User: A phenylalanine on a target helix, with another a turn away, marks this site on Polycomb group RING finger protein 5-B-like.

The target sequence is: MTSPRKHLVKDFNHFITCYVCKGYLIKPTTVTECLHTFCKSCIVQHFEDSNDCPKCGIQVHETNPREMLRLDNTLEEIIFKLVPGLREKEQQQEIEFWRSRKWKENGEGTLSVLVYP

The starting minibinder is: ESAEVELVRKLLNGDDDEEEIEKIVEKIVKEYGKISLEQLREIVRFLRIAVDIAREYGYSAITYRMVLKFLRPRLNGSFYSLSEELSQ

A model of the two together, with the target as the first chain:
């Protein structure tokens, strides 16, 4: 508990997980008003029926919240450089989506394996 | 050097002085004004963990340039003209 290295996995998952789908961020897209980040498809779909951030609830825009979205390519680059198997998992998540699965295999252990050599 | 460059340098060097980091964070928020203190604290937590992971695996993949490209648009508000990027 006192070693920063051991607990980084739990804290890191928070930053790379989409609040809407509970999976890893795919094409991370950031809401400029609150700086919360979601999968592109998740946030675009959410804004079809809402003007509010799915995580913090603030009103993002009066009428067109999609204008307040940014593809966060630098965040995506950081994530891909840190999670070597993330591209592989994106392929698996796409396959499991056709089978109705949205979260990572073996729970948090997948990222723990990447962090704990 | 600017406060955000100082912050990034300390994070990439593995500086664990949380009080010094917090002073720089407060300075950045005061200078830029568009980002809240809580937002920048969360960013710092993310970046510190990212650097620690990169070091543990022996990666030099997280660079000054990459962190500044991530950080500065959030500080100065250039992030706000975004709808065109969704068409990519």

How are substitutions in the binder judged?

Advisor: Each variant is compared with the parent sequence, the best design so far. All structures and verdicts on binding come from computation, not experiment.

User: Binder Tyr57, in helix 3, grazes target Val115, Tyr116 and Pro117. What does Tyr57Gln do?

Advisor: The predicted effect is neutral, so the parent sequence stays. Glutamine hydrogen-bonds to the backbone of target Leu82, perhaps just offsetting the ring's lost contacts.

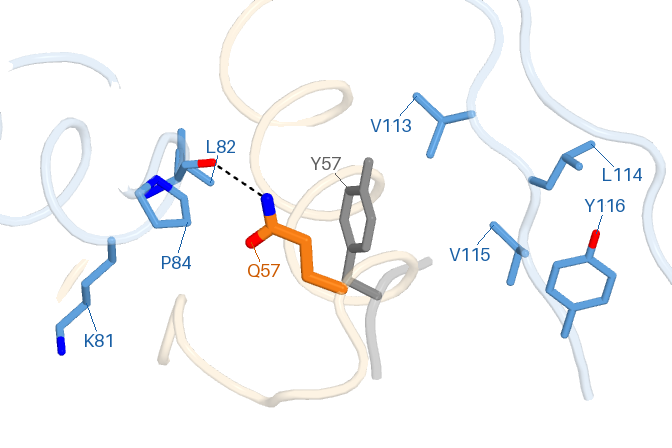
Tyr57Gln near target Leu82 and Pro84, with the old side chain gray, the new one orange and target residues blue. In every panel, a dashed line is a polar contact in that particular model; only those that persist from model to model count as bonds in the text.

User: The binder's own Leu82, in a loop, rests on target Leu69. What about Leu82Tyr?

Advisor: The modelled interface improves, and this becomes the parent sequence. Tyrosine only brushes target Arg70, so the benefit may be indirect: binder Ile49, Ile53 and Leu86 gain packing on target Phe15, Leu8 and Lys40, respectively.

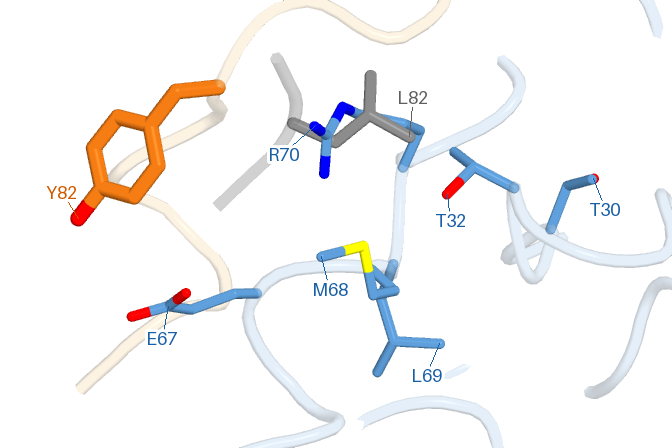
Leu82Tyr near target Leu69 and Arg70.

User: Next is Asp52Lys/Met66Leu/Phe79Tyr. Asp52 in helix 3 touches target Leu8, and Met66 in helix 4 meets target Glu77, Ile78 and Lys81. Loop residue Phe79 covers target Thr30, Thr32, Leu35, Arg70 and Asp72.

Advisor: The predicted effect is strongly negative. The pose shifts: Lys52 has no steady partner, Leu66 moves to target Leu75, and Tyr79 only skims target Thr32. This variant alone cannot assign blame.

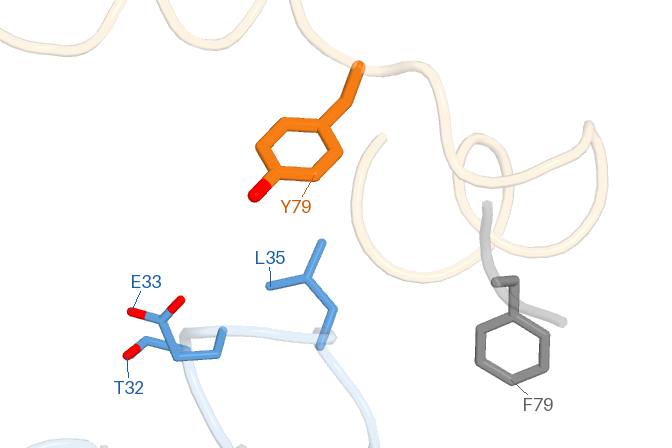
Phe79Tyr near target Thr32 and Leu35, with the old binder overlaid on the new pose.

User: And Glu6Arg/Phe79Tyr/Ser87Asp? Besides Phe79, this changes Glu6 in helix 1, which has no steady contact, and Ser87 in helix 5, which touches target Glu67.

Advisor: The modelled interface deteriorates. Arg6 stays unengaged, Asp87 grazes target Arg66, and Tyr79 keeps only target Thr32 and Arg70. Reduced packing there may contribute.

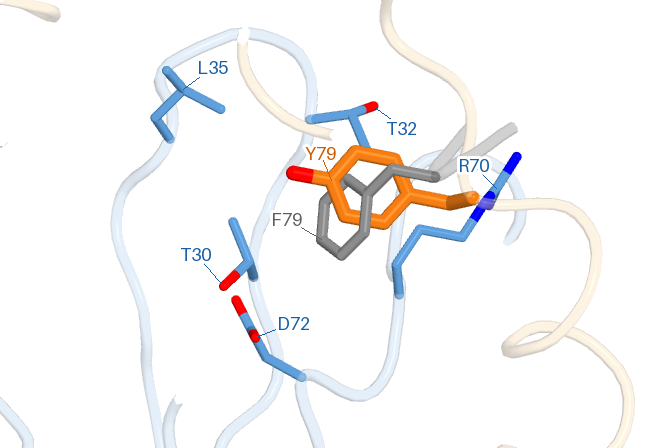
Phe79Tyr near target Thr32, Leu35 and Arg70.

User: What about Asp52Lys alone, at the position touching target Leu8?

Advisor: Its predicted effect is severely negative, and no reliable pose emerges. Reversing the charge near target Arg5 may cause repulsion. This substitution could account for the large loss when it came with Met66Leu/Phe79Tyr.

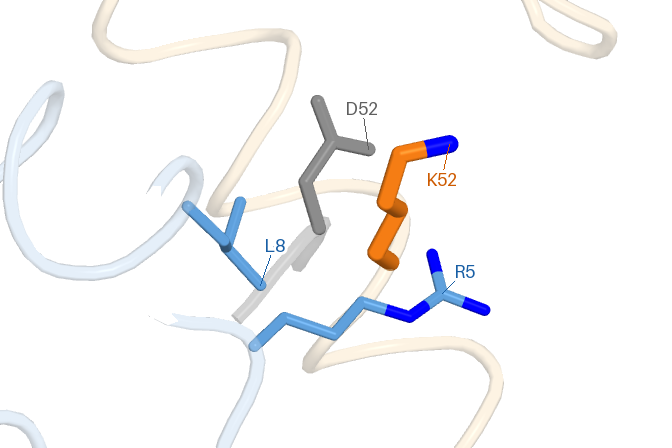
Asp52Lys near target Arg5 and Leu8.

User: Binder Ile49, in helix 3, nestles against target Leu8, Asp11, Phe12 and Phe15. How does Ile49Leu fare?

Advisor: The modelled interface deteriorates. Leucine merely grazes target Val9, and binder Arg45 loses target Phe15. The isomers are similarly hydrophobic, so isoleucine's branching close to the backbone probably fits better.

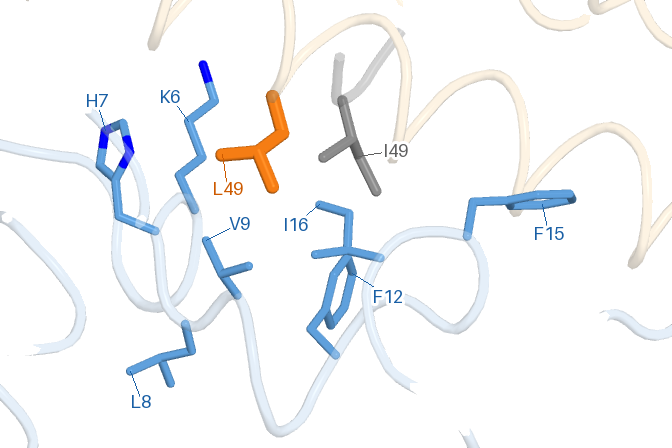
Ile49Leu near target Leu8, Phe12 and Phe15.

User: And Met66Leu alone, where methionine lies against target Glu77, Ile78 and Lys81?

Advisor: The modelled interface is essentially unchanged, and methionine stays. Leucine keeps the same partners, suggesting that either hydrophobic side chain serves.

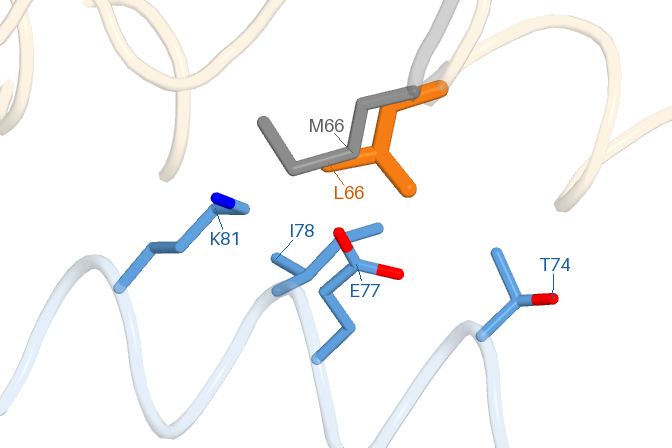
Met66Leu near target Glu77, Ile78 and Lys81.

User: Binder loop residue Ile62 sits against target Leu82. What happens with Ile62Gln?

Advisor: The modelled interface deteriorates sharply. Glutamine finds no lasting partner, and binder Gln39, Arg45 and Phe46 lose packing too. A polar amide likely cannot replace this hydrophobic anchor.

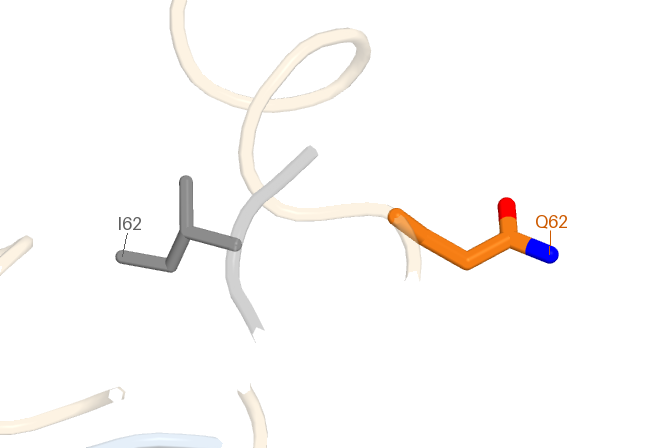
Ile62Gln with the old binder overlaid on the new pose, and no target residue close enough to draw.

User: Phe79 has its broad packing, plus a backbone hydrogen bond to target Arg70. What does Phe79Met do?

Advisor: The predicted effect is negative. Methionine retains packing on target Thr30, Thr32 and Arg70 but loses Leu35, Asp72 and the hydrogen bond. A flexible chain seems to cover this surface less well than a flat ring.

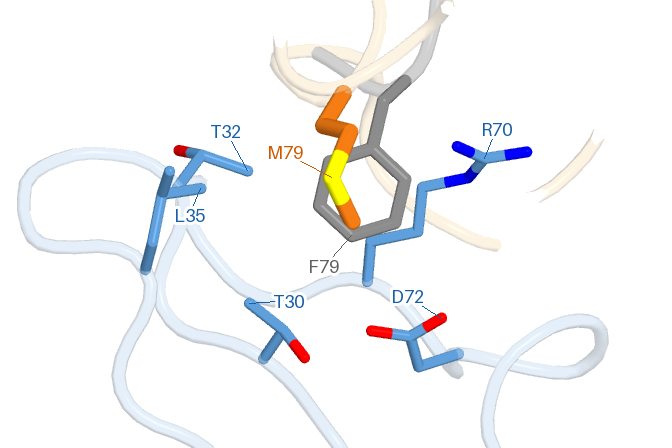
Phe79Met near target Thr30, Leu35 and Arg70.

User: In the current parent sequence, Tyr57 contacts target Val9. What about Tyr57Arg?

Advisor: Here the modelled interface deteriorates. Arginine hydrogen-bonds to the target's Leu82 backbone and packs on its Pro84, while binder Ile53 loses target Leu8. Glutamine makes that bond without penalty, so arginine's length or charge may be the cost.

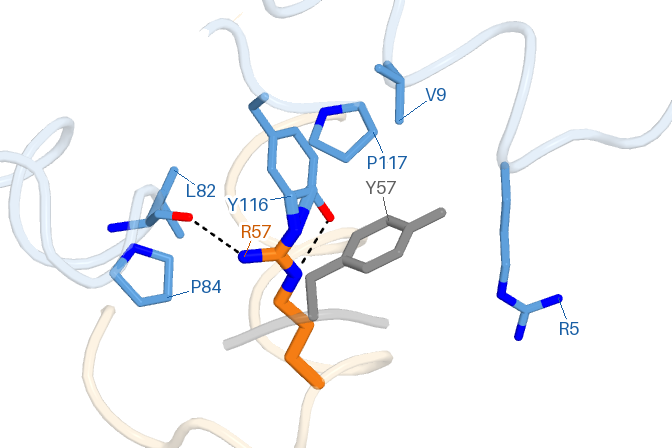
Tyr57Arg near target Val9, Leu82 and Pro84.

User: Lys34Arg/Ser81Gly/Tyr82Ser alters binder loops. Lys34 lacks a steady partner, Ser81 forms a backbone hydrogen bond with target Arg70, and Tyr82 brushes that arginine. What follows?

Advisor: The predicted effect is positive, making this the parent sequence. Arg34 hydrogen-bonds to the backbone of target Thr32, Gly81 and Ser82 skim target Arg70, and binder Ser83 gains target Glu67. The new bond or a more pliable loop could help, but no substitution is isolated.

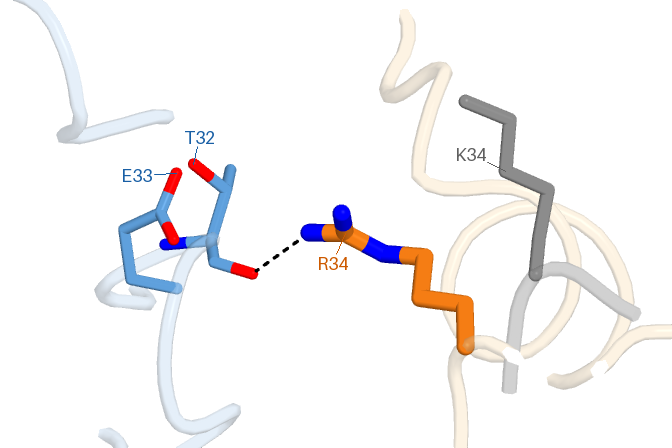
Lys34Arg near target Thr32 and Glu33.

User: Now Ile53Leu/Met66Leu/Phe79Tyr. Ile53 in helix 3 bridges target Phe12 and Leu82, Met66 keeps its earlier partners, and Phe79 covers target Thr30, Thr32, Leu35 and Arg70.

Advisor: The modelled interface deteriorates. Leu53 trades target Leu82 for Leu8, Tyr79 holds only target Arg70, and Arg34's hydrogen bond disappears. Leu66 keeps its contacts and is neutral alone in an earlier parent sequence, so the other substitutions are likelier causes.

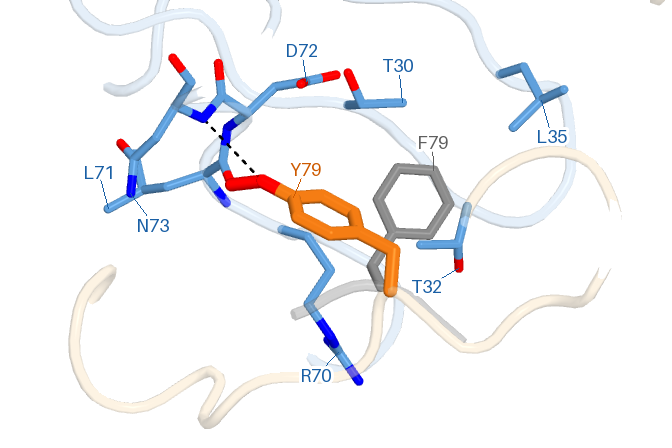
Phe79Tyr near target Thr30, Leu35 and Arg70.

User: What of Ala61Asp/Lys69Arg/Phe79Tyr? Alongside Phe79, it changes loop residue Ala61, which grazes target Lys81, and Lys69 in helix 4, which leans on target Thr74.

Advisor: A negative effect is predicted. Asp61 still only grazes target Lys81, while Arg69 adds a salt bridge to target Glu77. Tyr79 loses target Thr30 and Leu35, which may outweigh that gain.

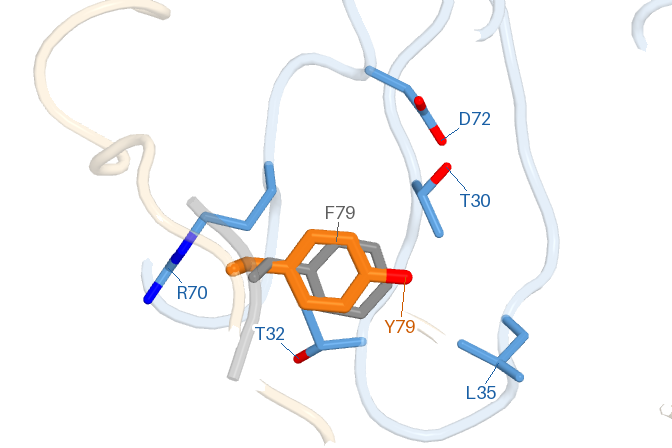
Phe79Tyr near target Thr30, Thr32 and Leu35.

User: And Gln39Asp/Glu56Asp/Glu85Asp? In helix 3, Gln39 hydrogen-bonds to the backbone of target Cys34, and Glu56 brushes target Arg5. Glu85 in helix 5 skims target Lys40 and Leu71.

Advisor: The predicted effect is negative. Asp85 packs on target Leu71, but Asp39 and Asp56 lack steady contacts. Aspartate is shorter and lacks glutamine's hydrogen-bond donor, a plausible cause that these combined substitutions cannot confirm.

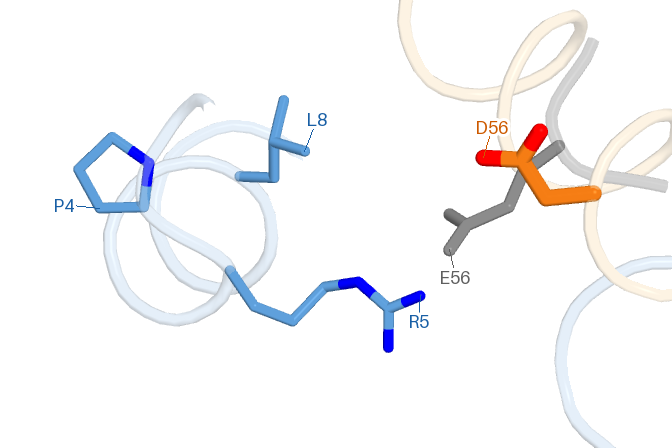
Glu56Asp near target Arg5 and Leu8.

User: Binder Leu86, in helix 5, packs against target Lys40, Leu69 and Leu71, with a backbone hydrogen bond to Lys40. How about Leu86Ala?

Advisor: The modelled interface holds roughly level, and leucine stays. Alanine touches target Leu69 and Arg70, while binder Glu85 takes over the bond to Lys40, possibly compensating.

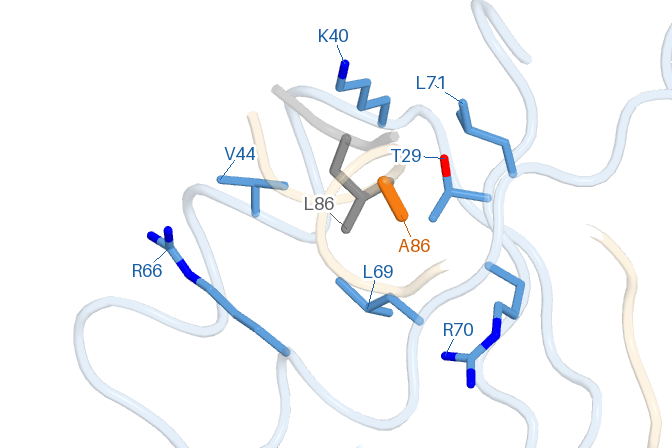
Leu86Ala near target Lys40, Leu69 and Leu71.

User: What does Phe79Met do in this parent sequence, where the ring spans target Thr30, Thr32, Leu35 and Arg70?

Advisor: The modelled interface deteriorates again. Methionine keeps the other partners but misses target Leu35, supporting the idea that the ring's reach matters.

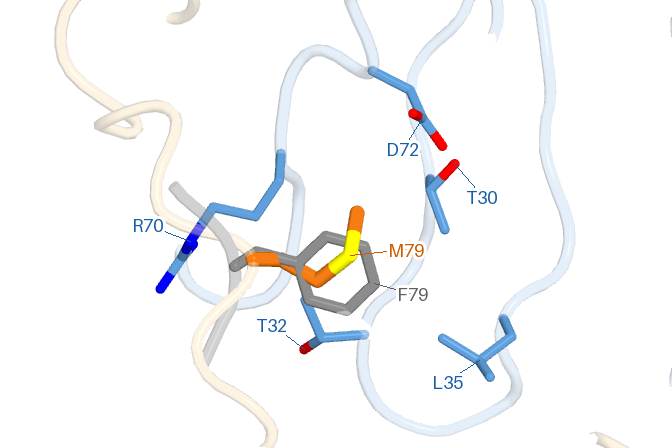
Phe79Met near target Thr32, Leu35 and Arg70.

User: Which design comes out best?

Advisor: The one carrying Lys34Arg/Ser81Gly/Leu82Ser relative to the start, reached through Leu82Tyr. Its predicted interface is confident and far better than the starting one.

Its sequence is: ESAEVELVRKLLNGDDDEEEIEKIVEKIVKEYGRISLEQLREIVRFLRIAVDIAREYGYSAITYRMVLKFLRPRLNGSFYGSSEELSQ

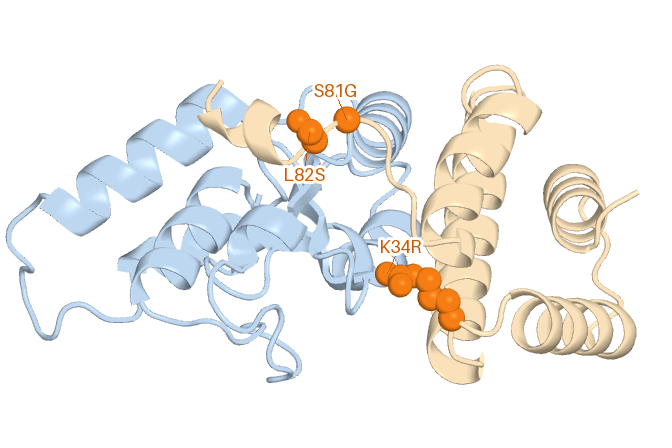
The final complex, with the target pale blue, the binder pale orange and side chains differing from the start as orange spheres.

User: So what does this target want?

Advisor: The predictions favor hydrophobic side chains against its helices: binder Phe46, Ile49 and Ile53 around target Phe12, and binder Ile62, Met66 and Phe70 around target Ile78. Binder Phe79 suits the patch around target Leu35. On the polar side, binder Arg34 and Gln39 hydrogen-bond to the target backbone, and binder Arg74 pairs with target Asp72.

The binder appears to tolerate leucine at 66, alanine at 86 and small residues at 81 and 82. The predictions especially disfavor lysine at 52 and glutamine at 62, followed by leucine at 49, arginine at 57 and methionine at 79. Tyrosine at 79 is suspect too, though it never appears alone.